# Side-chain chemistry at a nanobody interface with VapC

The largely helical site on this putative bacterial ribonuclease, VapC, mixes nonpolar side chains with charged and polar ones. A binder has to cover the greasy surface without stripping water from polar groups that it cannot then partner.

Target sequence: MKKIQIDTNGYAAFKRNNPIALEILRTAEYIGISVVVIGELLGGFKGGNKEKKNMEELNKFLDSPRVYILQIDEETAEFYAKIYWGLKKKGNPIPSNDMWVAASTMRHGISLFTFDEHFHLIDGLILKNTTF

Starting nanobody (VHH): EVQLVESGGGLVQTGGSLRLSCTASGSISSFIYMGWYRQVPGTQYELVAGITNEGGTAYEDSVKGRFTISRDNAKNTLYLQMNSLKPEDTGMYYCAGSIWPLEFDSWGQGTQVTVSS

In silico complex, binder last:
């Protein structure tokens, strides 16, 4: 029922105690996070001065029984190619990492929790409603 | 384990008001997030309102402007002020709190709210 993936800004909102993010994550039965999102988070941590604390917090999140790390496989790549071509035809390019996050979401048949508006450009991607 | 007990439900006419209270057996200051939820039998729970330990709030669209959530850490109590009540607000109202959103939640046993035409 409530199966979602979060992106990098969704995780950041959770870390800032955003009440919408807290409610969505509290009630989700399945929380996916792709290796692409994890890579963005780790990269950001290395650029700051709180890497050790940020890593401890991420590891706690990843250890939750409702959280699943999503791998990139050949089926995900097929979704990526469809998204890439669809956006190119519309003249609406988005960052490659966001296309991988969308592809991962679709590959697993779940919805994407994000505050990023450009995901609405992707046909067939189901977005988690952030209004209640 | 902190136990939560709801009170303040009852029968009220359309347009009326109720104030729900959720009293904890211990400190609520450690709850990062608390909320009120409602259920009509045979349906899923729905969020009514949530509040963080820093005062950030979230409201379901149908109650915005009519309901106000608040928490009083000194009294270990969560409140829901419900104004301009409608028949569709009828349901069992539950209080819940989370020390961390991905851990065990504390839930109350519920208080019935019935709004008559």
């Amino acid at each position: 029922m409530k199966k979602i993936q979060i992106d990098t800004n969704g995780y950041a909102a959770f870390k800032r105690n955003n009440p919408i993010a807290l409610e969505i994550l509290r009630t989700a039965e399945y929380i996916g996070i792709s290796v692409v999102v994890i890579g963005e988070l780790l990269g950001g941590f290395k650029g700051g001065n709180k890497e050790k604390k940020n890593m401890e917090e991420l590891n706690k999140f990843l250890d939750s029984p409702r959280v699943y790390i999503l791998q990139i496989d050949e089926e995900t790549a097929e979704f990526y190619a469809k998204i890439y071509w669809g956006l190119k035809k519309k003249g609406n390019p988005i960052p490659s990492n966001d296309m991988w996050v969308a592809a991962s979401t679709m590959r697993h048949g779940i919805s994407l929790f994000t505050f990023d508006e450009h995901f609405h450009l992707i046909d067939g991607l189901i977005l988690k409603n952030t209004t209640f | 384990e902190v136990q939560l007990v709801e009170s303040g439900g009852g029968l009220v006419q359309t347009g009326g008001s109720l104030r729900l209270s959720c009293t904890a057996s211990g400190s609520i200051s450690s709850f990062i997030y608390m909320g009120w939820y409602r259920q009509v039998p045979g349906t899923q729970y729905e969020l009514v309102a949530g509040i963080t330990n820093e005062g950030g709030t979230a409201y379901e669209d149908s109650v915005k402007g009519r309901f106000t959530i608040s928490r009083d850490n000194a009294k270990n109590t969560l409140y829901l002020q419900m104004n301009s009540l409608k028949p569709e607000d009828t349901g069992m109202y539950y209080c819940a709190g989370s020390i961390w959103p991905l851990e065990f939640d504390s839930w109350g046993q519920g208080t019935q709210v019935t709004v008559s035409s």

Numbering is sequential along each chain and follows no antibody scheme. All structures here are predicted, and the binding outcomes are computed from them rather than measured. Each round modifies the baseline, meaning the best design so far, and is compared with it.

## CDR3 and the target's aromatic residues

Round 1 makes two substitutions in the binder's CDR3, Ser98Leu and Glu103Leu. Ser98 only grazes target Arg26, and Glu103 has no lasting contact. In the model, the pair seems to enhance affinity, and both enter the baseline.

Leu98 rests against target Arg26, while Leu103 meets target Phe14, Phe61 and Ser64 and makes a backbone hydrogen bond to Arg66. Burying nonpolar surface is a plausible reason, but the whole pose also shifts, bringing binder Ile32 to target Leu22 and binder Thr52 to target Asn17.

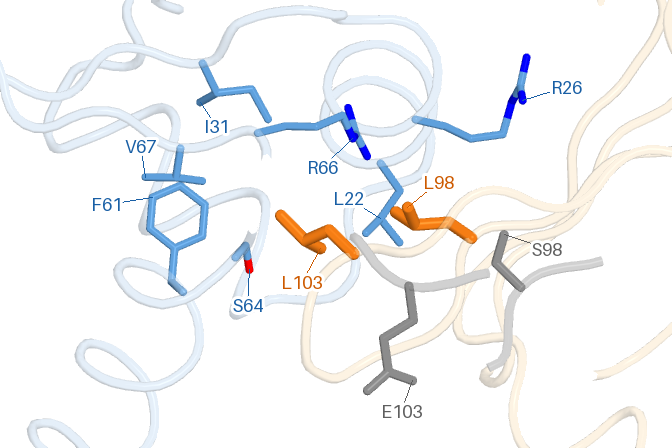
Glu103Leu and Ser98Leu, with old side chains gray, new ones orange, and target residues including Arg26, Phe61 and Arg66 blue. Only one of the repeated predictions is pictured each time, with dashes for its possible hydrogen bonds; some don't hold up in repeat predictions, and the text doesn't count them.

Round 2 combines Ala96Trp and Trp100Ser. Ala96 lightly brushes target Arg26, and Trp100 lies against target Phe14, Lys60 and Phe61. The variant is predicted to lose much of its affinity and is set aside. No reliable pose emerges. Serine may leave the aromatic patch uncovered, or tryptophan may crowd position 96.

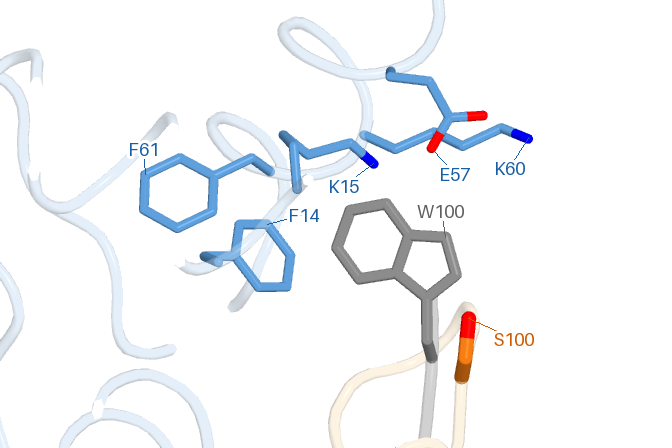
Trp100Ser, laid onto the earlier design's pose, near target Phe14, Lys60 and Phe61.

Round 3 introduces Ile32Val in CDR1 and Leu102Thr in CDR3, where the old residues touch target Leu22 and Asp63, respectively. In this variant, predicted recognition of the target is better, and both substitutions are kept.

Val32 still contacts target Leu22, and Thr102 forms a backbone hydrogen bond to target Ser64. Binder Leu98 now reaches target Leu25, and Trp100 trades target Lys60 for Tyr11. A small polar residue may suit this polar edge better than leucine, although the valine could also contribute.

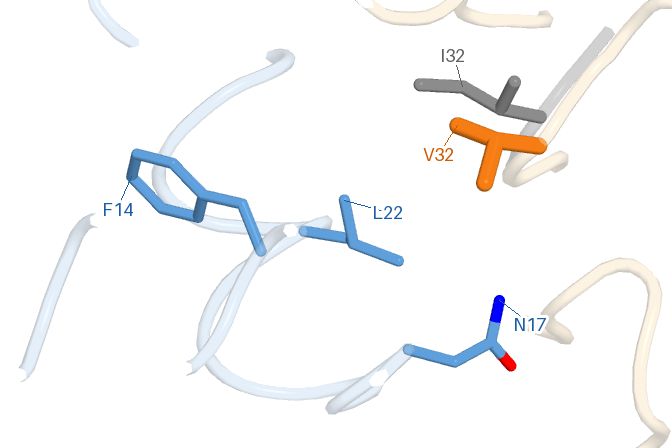
Ile32Val beside target Phe14, Asn17 and Leu22.

## The target helix from Pro19 to Arg26

Round 4 brings Asn53Ser, Gly56Ser and Ala58Leu to CDR2, and Phe104Glu to CDR3. Asn53 hydrogen-bonds to target Asn17, Gly56 skims Pro19, Ala58 touches Phe132, and Phe104 has no stable target partner. Binding-wise, the variant is modelled as improved, and it becomes the baseline.

Leu58 spans target Pro19, Ile20, Glu23 and Phe132, and Ser56 settles against Pro19. Ser53 retains the hydrogen bond to target Asn17, and both it and binder Glu54 add backbone bonds to that residue. Glu104 stays out of contact, so the gain probably comes from a closer CDR2 fit.

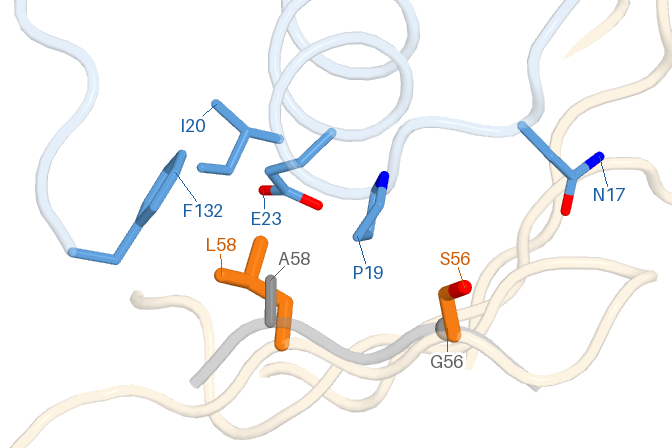
Ala58Leu and Gly56Ser with target Pro19, Ile20, Glu23 and Phe132.

Round 5 pairs Tyr33His with Leu58Asp. Tyr33, in CDR1, lies across target Pro19, Leu22, Glu23 and Arg26 and hydrogen-bonds to Glu23, while Leu58 covers the adjoining surface. The change seems to hurt predicted binding badly and is dropped. The model cannot place this binder with confidence. Histidine offers less surface than tyrosine, and aspartate would put a negative charge near target Glu23, so either could be responsible.

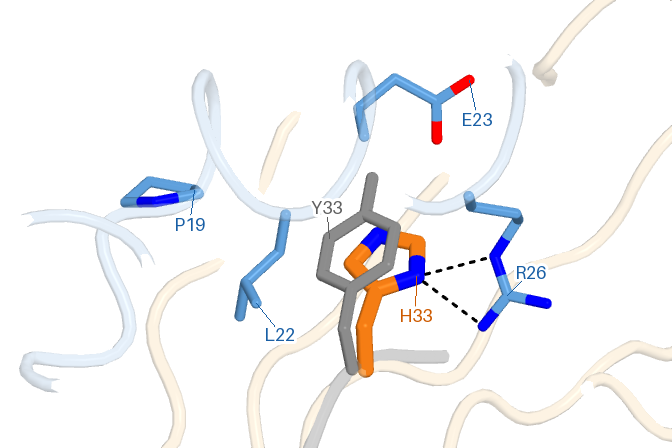
Tyr33His with target Pro19, Leu22, Glu23 and Arg26.

Round 6 tests Tyr33Trp, Thr52Gln, Glu54Asn and Thr102Leu. Tyr33 covers the helix, Thr52 bonds to target Asn17 while touching Pro19 and Leu22, and Glu54 and Thr102 make backbone bonds to target Asn17 and Ser64, respectively. With these introduced, computed affinity falls sharply, and the baseline stands. There is no dependable pose to inspect, but larger side chains at 33 and 52 may overfill the space against the helix.

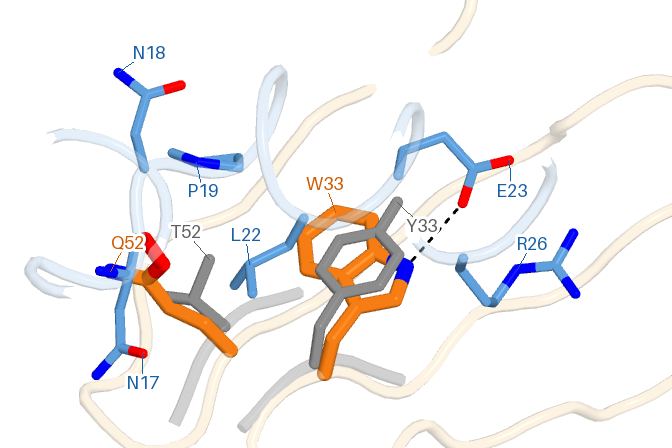
Tyr33Trp and Thr52Gln near target Asn17, Pro19, Leu22 and Glu23.

Round 7 makes Leu58Tyr and Leu98Arg. Leu58 sits on the patch around target Ile20, and Leu98 on target Leu25 and Arg26. The variant is expected to lose a great deal of affinity, so both leucines stay. Its placement is uncertain. Arginine could be repelled by target Arg26, and tyrosine may be too bulky at 58.

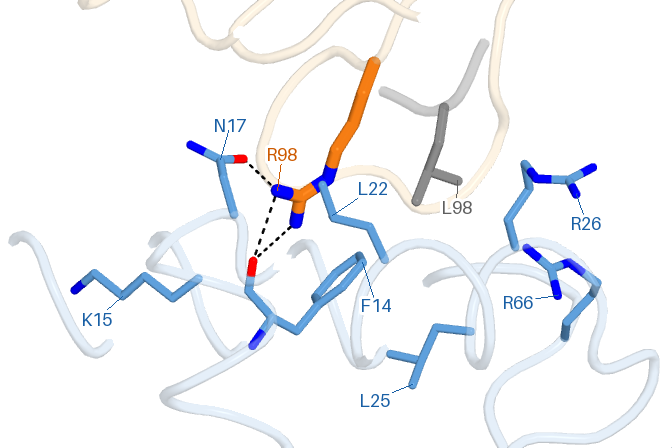
Leu98Arg with target Leu22, Leu25 and Arg26.

## The target's Asn17 loop and the surface under CDR3

Round 8 applies Thr52Ala and Leu103Ala. Thr52 hydrogen-bonds to target Asn17, and Leu103 now lies against target Leu25, Phe61 and Ser64. Predicted recognition of the target is poorer, and neither substitution is kept.

Ala103 preserves the backbone bond to target Arg66 but loses the packing. Ala52 still touches target Asn17 without bonding to it, and the backbone bonds from binder Ser53 and Glu54 also disappear. The loss probably reflects reduced nonpolar coverage, a loosened CDR2 network, or both.

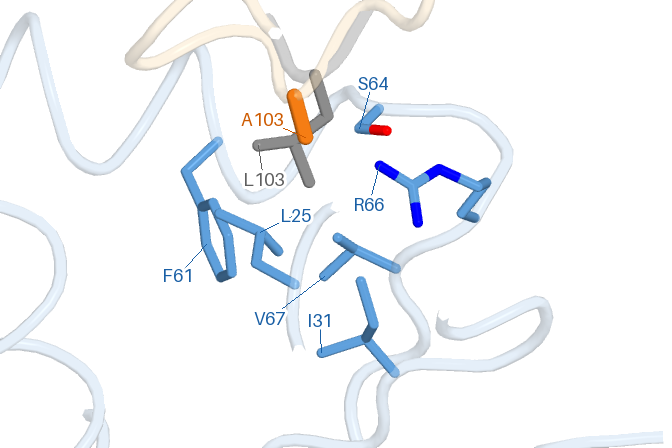
Leu103Ala with target Leu25, Phe61, Ser64 and Arg66.

Round 9 combines Leu58Val and Leu98Gln. The first leucine contacts target Pro19, Ile20, Glu23 and Phe132, the second Leu25 and Arg26. In predicted binding, the variant is severely impaired, and the baseline is retained.

Val58 no longer reaches target Ile20 or Glu23, and Gln98 keeps only Arg26. Binder Val32 and Thr52 also lose hold of target Leu22. This suggests that nonpolar character alone is insufficient at 58, where reach may matter too, and that an amide is a poor partner for target Leu25.

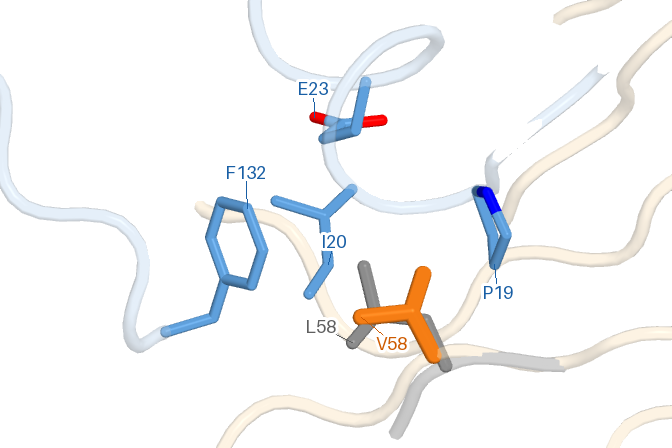
Leu58Val with target Pro19, Ile20, Glu23 and Phe132.

Round 10 introduces Tyr33Arg and Leu98Val, replacing residues that both lean on target Arg26. The change seems to hurt greatly in the prediction and is not adopted. Without a trustworthy pose, any reason is tentative. Arginine might pair with target Glu23 but would also approach the positive Arg26, and valine is shorter than leucine.

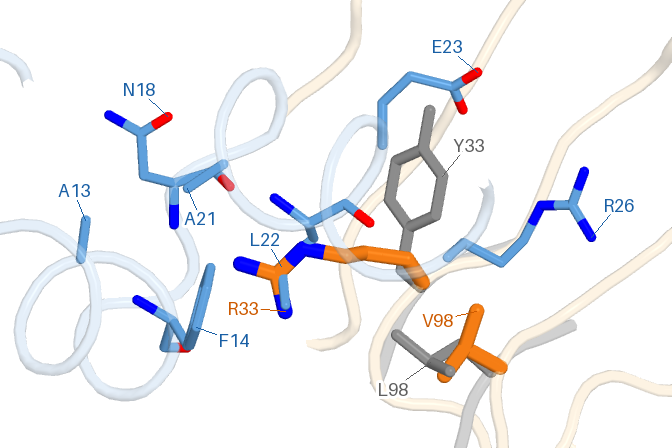
Tyr33Arg and Leu98Val, laid onto the earlier design's pose, near target Leu22, Glu23 and Arg26.

Round 11 makes Pro101Gly and Thr102Arg. Pro101 rests on target Glu57, Lys60 and Phe61, next to the backbone bond between Thr102 and target Ser64. With these in place, modelled affinity falls steeply, and the baseline is unchanged.

Arg102 keeps the backbone bond, but Gly101 hardly reaches target Lys60 and Phe61. Farther away, binder Thr52 releases target Asn17. Removing the proline ring may cost both packing and loop rigidity, though an effect of the arginine cannot be excluded.

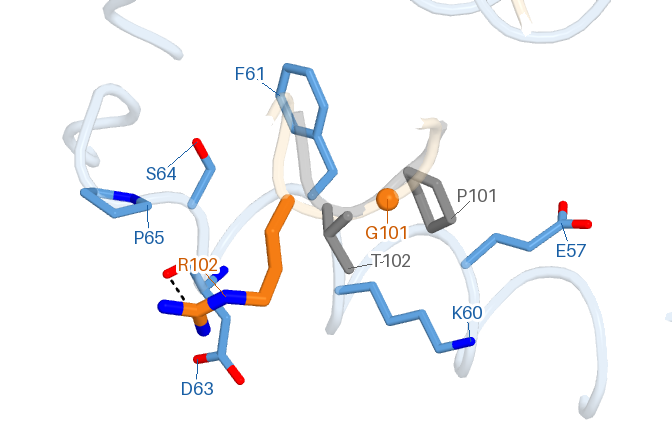
Pro101Gly and Thr102Arg with target Glu57, Lys60, Phe61 and Ser64.

Round 12 tests Ser53Tyr, Ser56Arg, Leu98Glu and Pro101Trp. The serines contact target Asn17 and Pro19, Leu98 touches target Leu25 and Arg26, and Pro101 sits by target Phe61. The set seems to diminish computed affinity markedly and is discarded.

Trp101 finds new partners, touching target Phe14 and Lys15 and hydrogen-bonding to Asn17 and the Phe14 backbone. Arg56 stays on target Pro19, but Tyr53 disengages, Glu98 loses target Leu25, and Thr52 leaves target Asn17. The new contacts apparently cannot repay these losses.

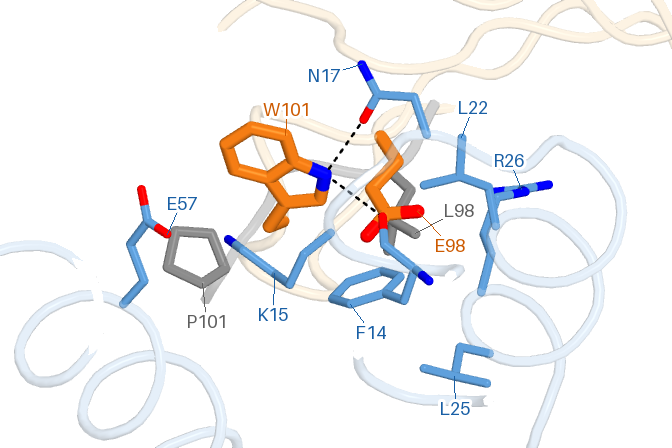
Pro101Trp and Leu98Glu with target Phe14, Lys15, Asn17, Leu25 and Arg26.

## CDR1 and CDR2 around target Pro19

Round 13 pairs Val32Asp with Leu58Ala. Val32 touches target Leu22, and Leu58 bridges target Pro19 and Phe132. Modelled recognition of the target is far poorer, so the baseline holds. Asp32 makes only glancing contact with target Asn17 and Leu22, as does Ala58 with Pro19. A carboxylate is costly to bury against leucine, which probably adds to the lost packing at 58.

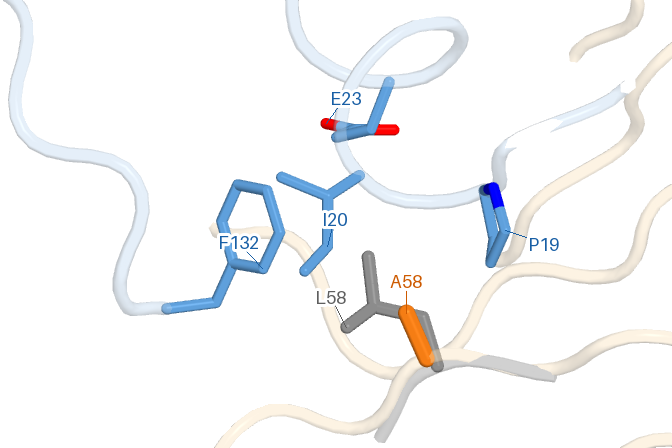
Leu58Ala with target Pro19, Ile20, Glu23 and Phe132.

Round 14 applies Thr52Tyr, Leu58Met, Leu98Trp and Thr102Ser. The threonines bond to target Asn17 and Ser64, and the leucines lie along the target helix. Binding-wise, the variant is predicted to be heavily impaired and is not carried forward. No convincing pose is found. The large rings at 52 and 98 may obstruct the fit, but there are no contacts to confirm this.

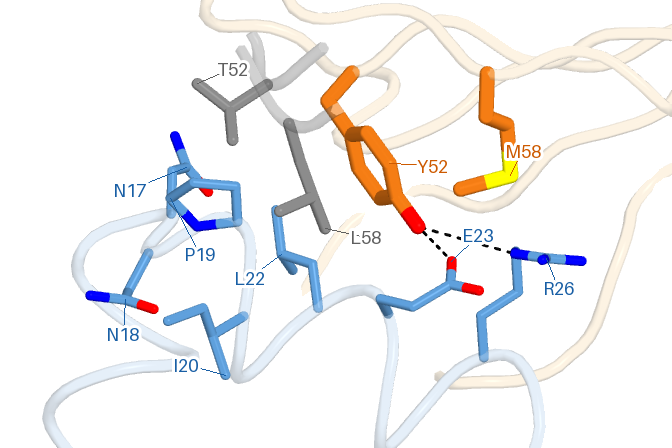
Thr52Tyr and Leu58Met near target Asn17, Pro19, Ile20 and Leu22.

Round 15 introduces Ser56Phe and Thr57Phe. Ser56 rests on target Pro19, which Thr57 only brushes. The change seems to do essentially nothing to predicted binding, and the baseline remains. Phe56 touches target Asn17 as well as Pro19, Phe57 stays marginal, and binder Asp105 loses its packing against target Arg26. These positions probably lie at the rim, where extra bulk fits but buries little.

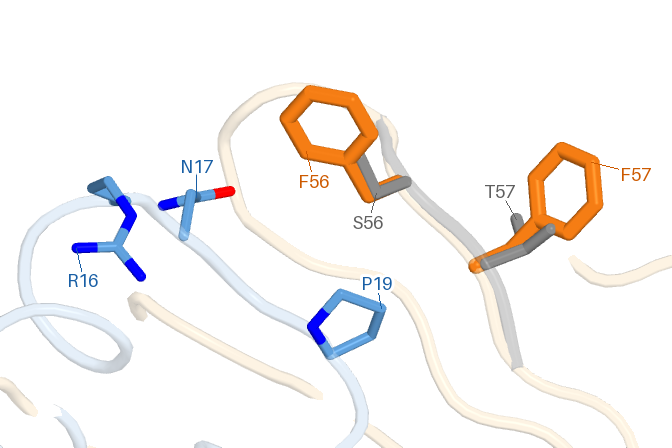
Ser56Phe and Thr57Phe with target Arg16, Asn17 and Pro19.

Round 16 combines Tyr33Phe and Leu58Asp. Both old residues touch target Pro19 and Glu23, and the tyrosine hydrogen-bonds to the latter. With the pair introduced, predicted affinity falls a long way, and the variant is set aside.

Phe33 remains against target Leu22, Glu23 and Arg26 but loses the hydrogen bond and Pro19. Asp58 keeps only target Phe132. Because Leu58Asp also appears in round 5, it could explain both losses, leaving the value of the tyrosine hydroxyl unresolved.

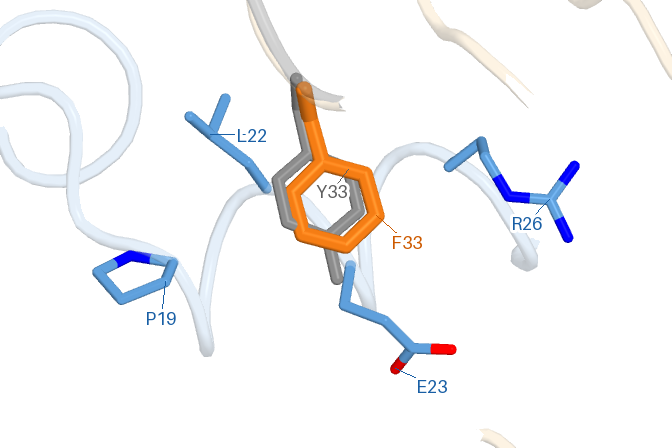
Tyr33Phe with target Pro19, Leu22, Glu23 and Arg26.

## The whole interface

The best design is the baseline from round 4, carrying Ile32Val, Asn53Ser, Gly56Ser, Ala58Leu, Ser98Leu, Leu102Thr, Glu103Leu and Phe104Glu. Its interface is modelled with confidence, and its predicted binding is far better than that of the starting nanobody.

Final sequence: EVQLVESGGGLVQTGGSLRLSCTASGSISSFVYMGWYRQVPGTQYELVAGITSEGSTLYEDSVKGRFTISRDNAKNTLYLQMNSLKPEDTGMYYCAGLIWPTLEDSWGQGTQVTVSS

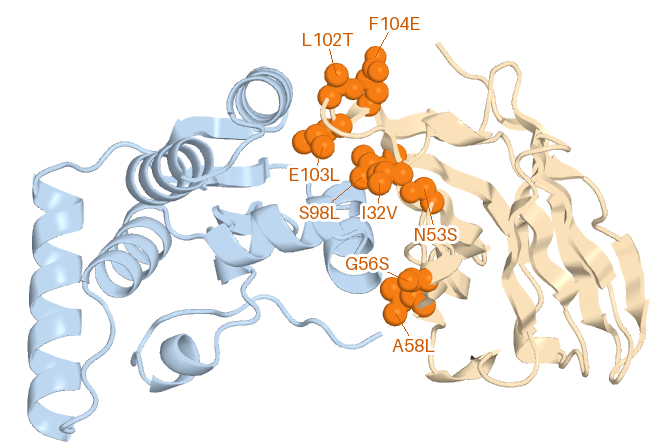
The final complex, with the target pale blue, the binder pale orange, and side chains that differ from the start as orange spheres.

Every round changes several residues, so preferences at single positions are inferences. The predictions favor leucine at binder positions 58, 98 and 103, covering surface around target Ile20, Leu25 and Phe61. They also favor keeping Tyr33 across the helix and Trp100 and Pro101 beside target Phe61.

Around this core, the favored residues are compact: valine at 32 against target Leu22, threonine at 52 and serine at 53 bonding to target Asn17, and threonine at 102 beside target Ser64. Binder Tyr37 hydrogen-bonds to target Glu23 and Arg26, and binder Asp105 forms a salt bridge with that arginine, though neither is varied. Positions 56 and 57 accept aromatic rings without clear benefit.

The predictions disfavor variants that put charge at 32, 33, 58 or 98, enlarge Thr52, or shorten the core leucines, and larger replacements at 58 and 98 fare poorly too. Overall, they favor closely fitted nonpolar side chains bordered by small residues that leave room for hydrogen bonds to the target's loops.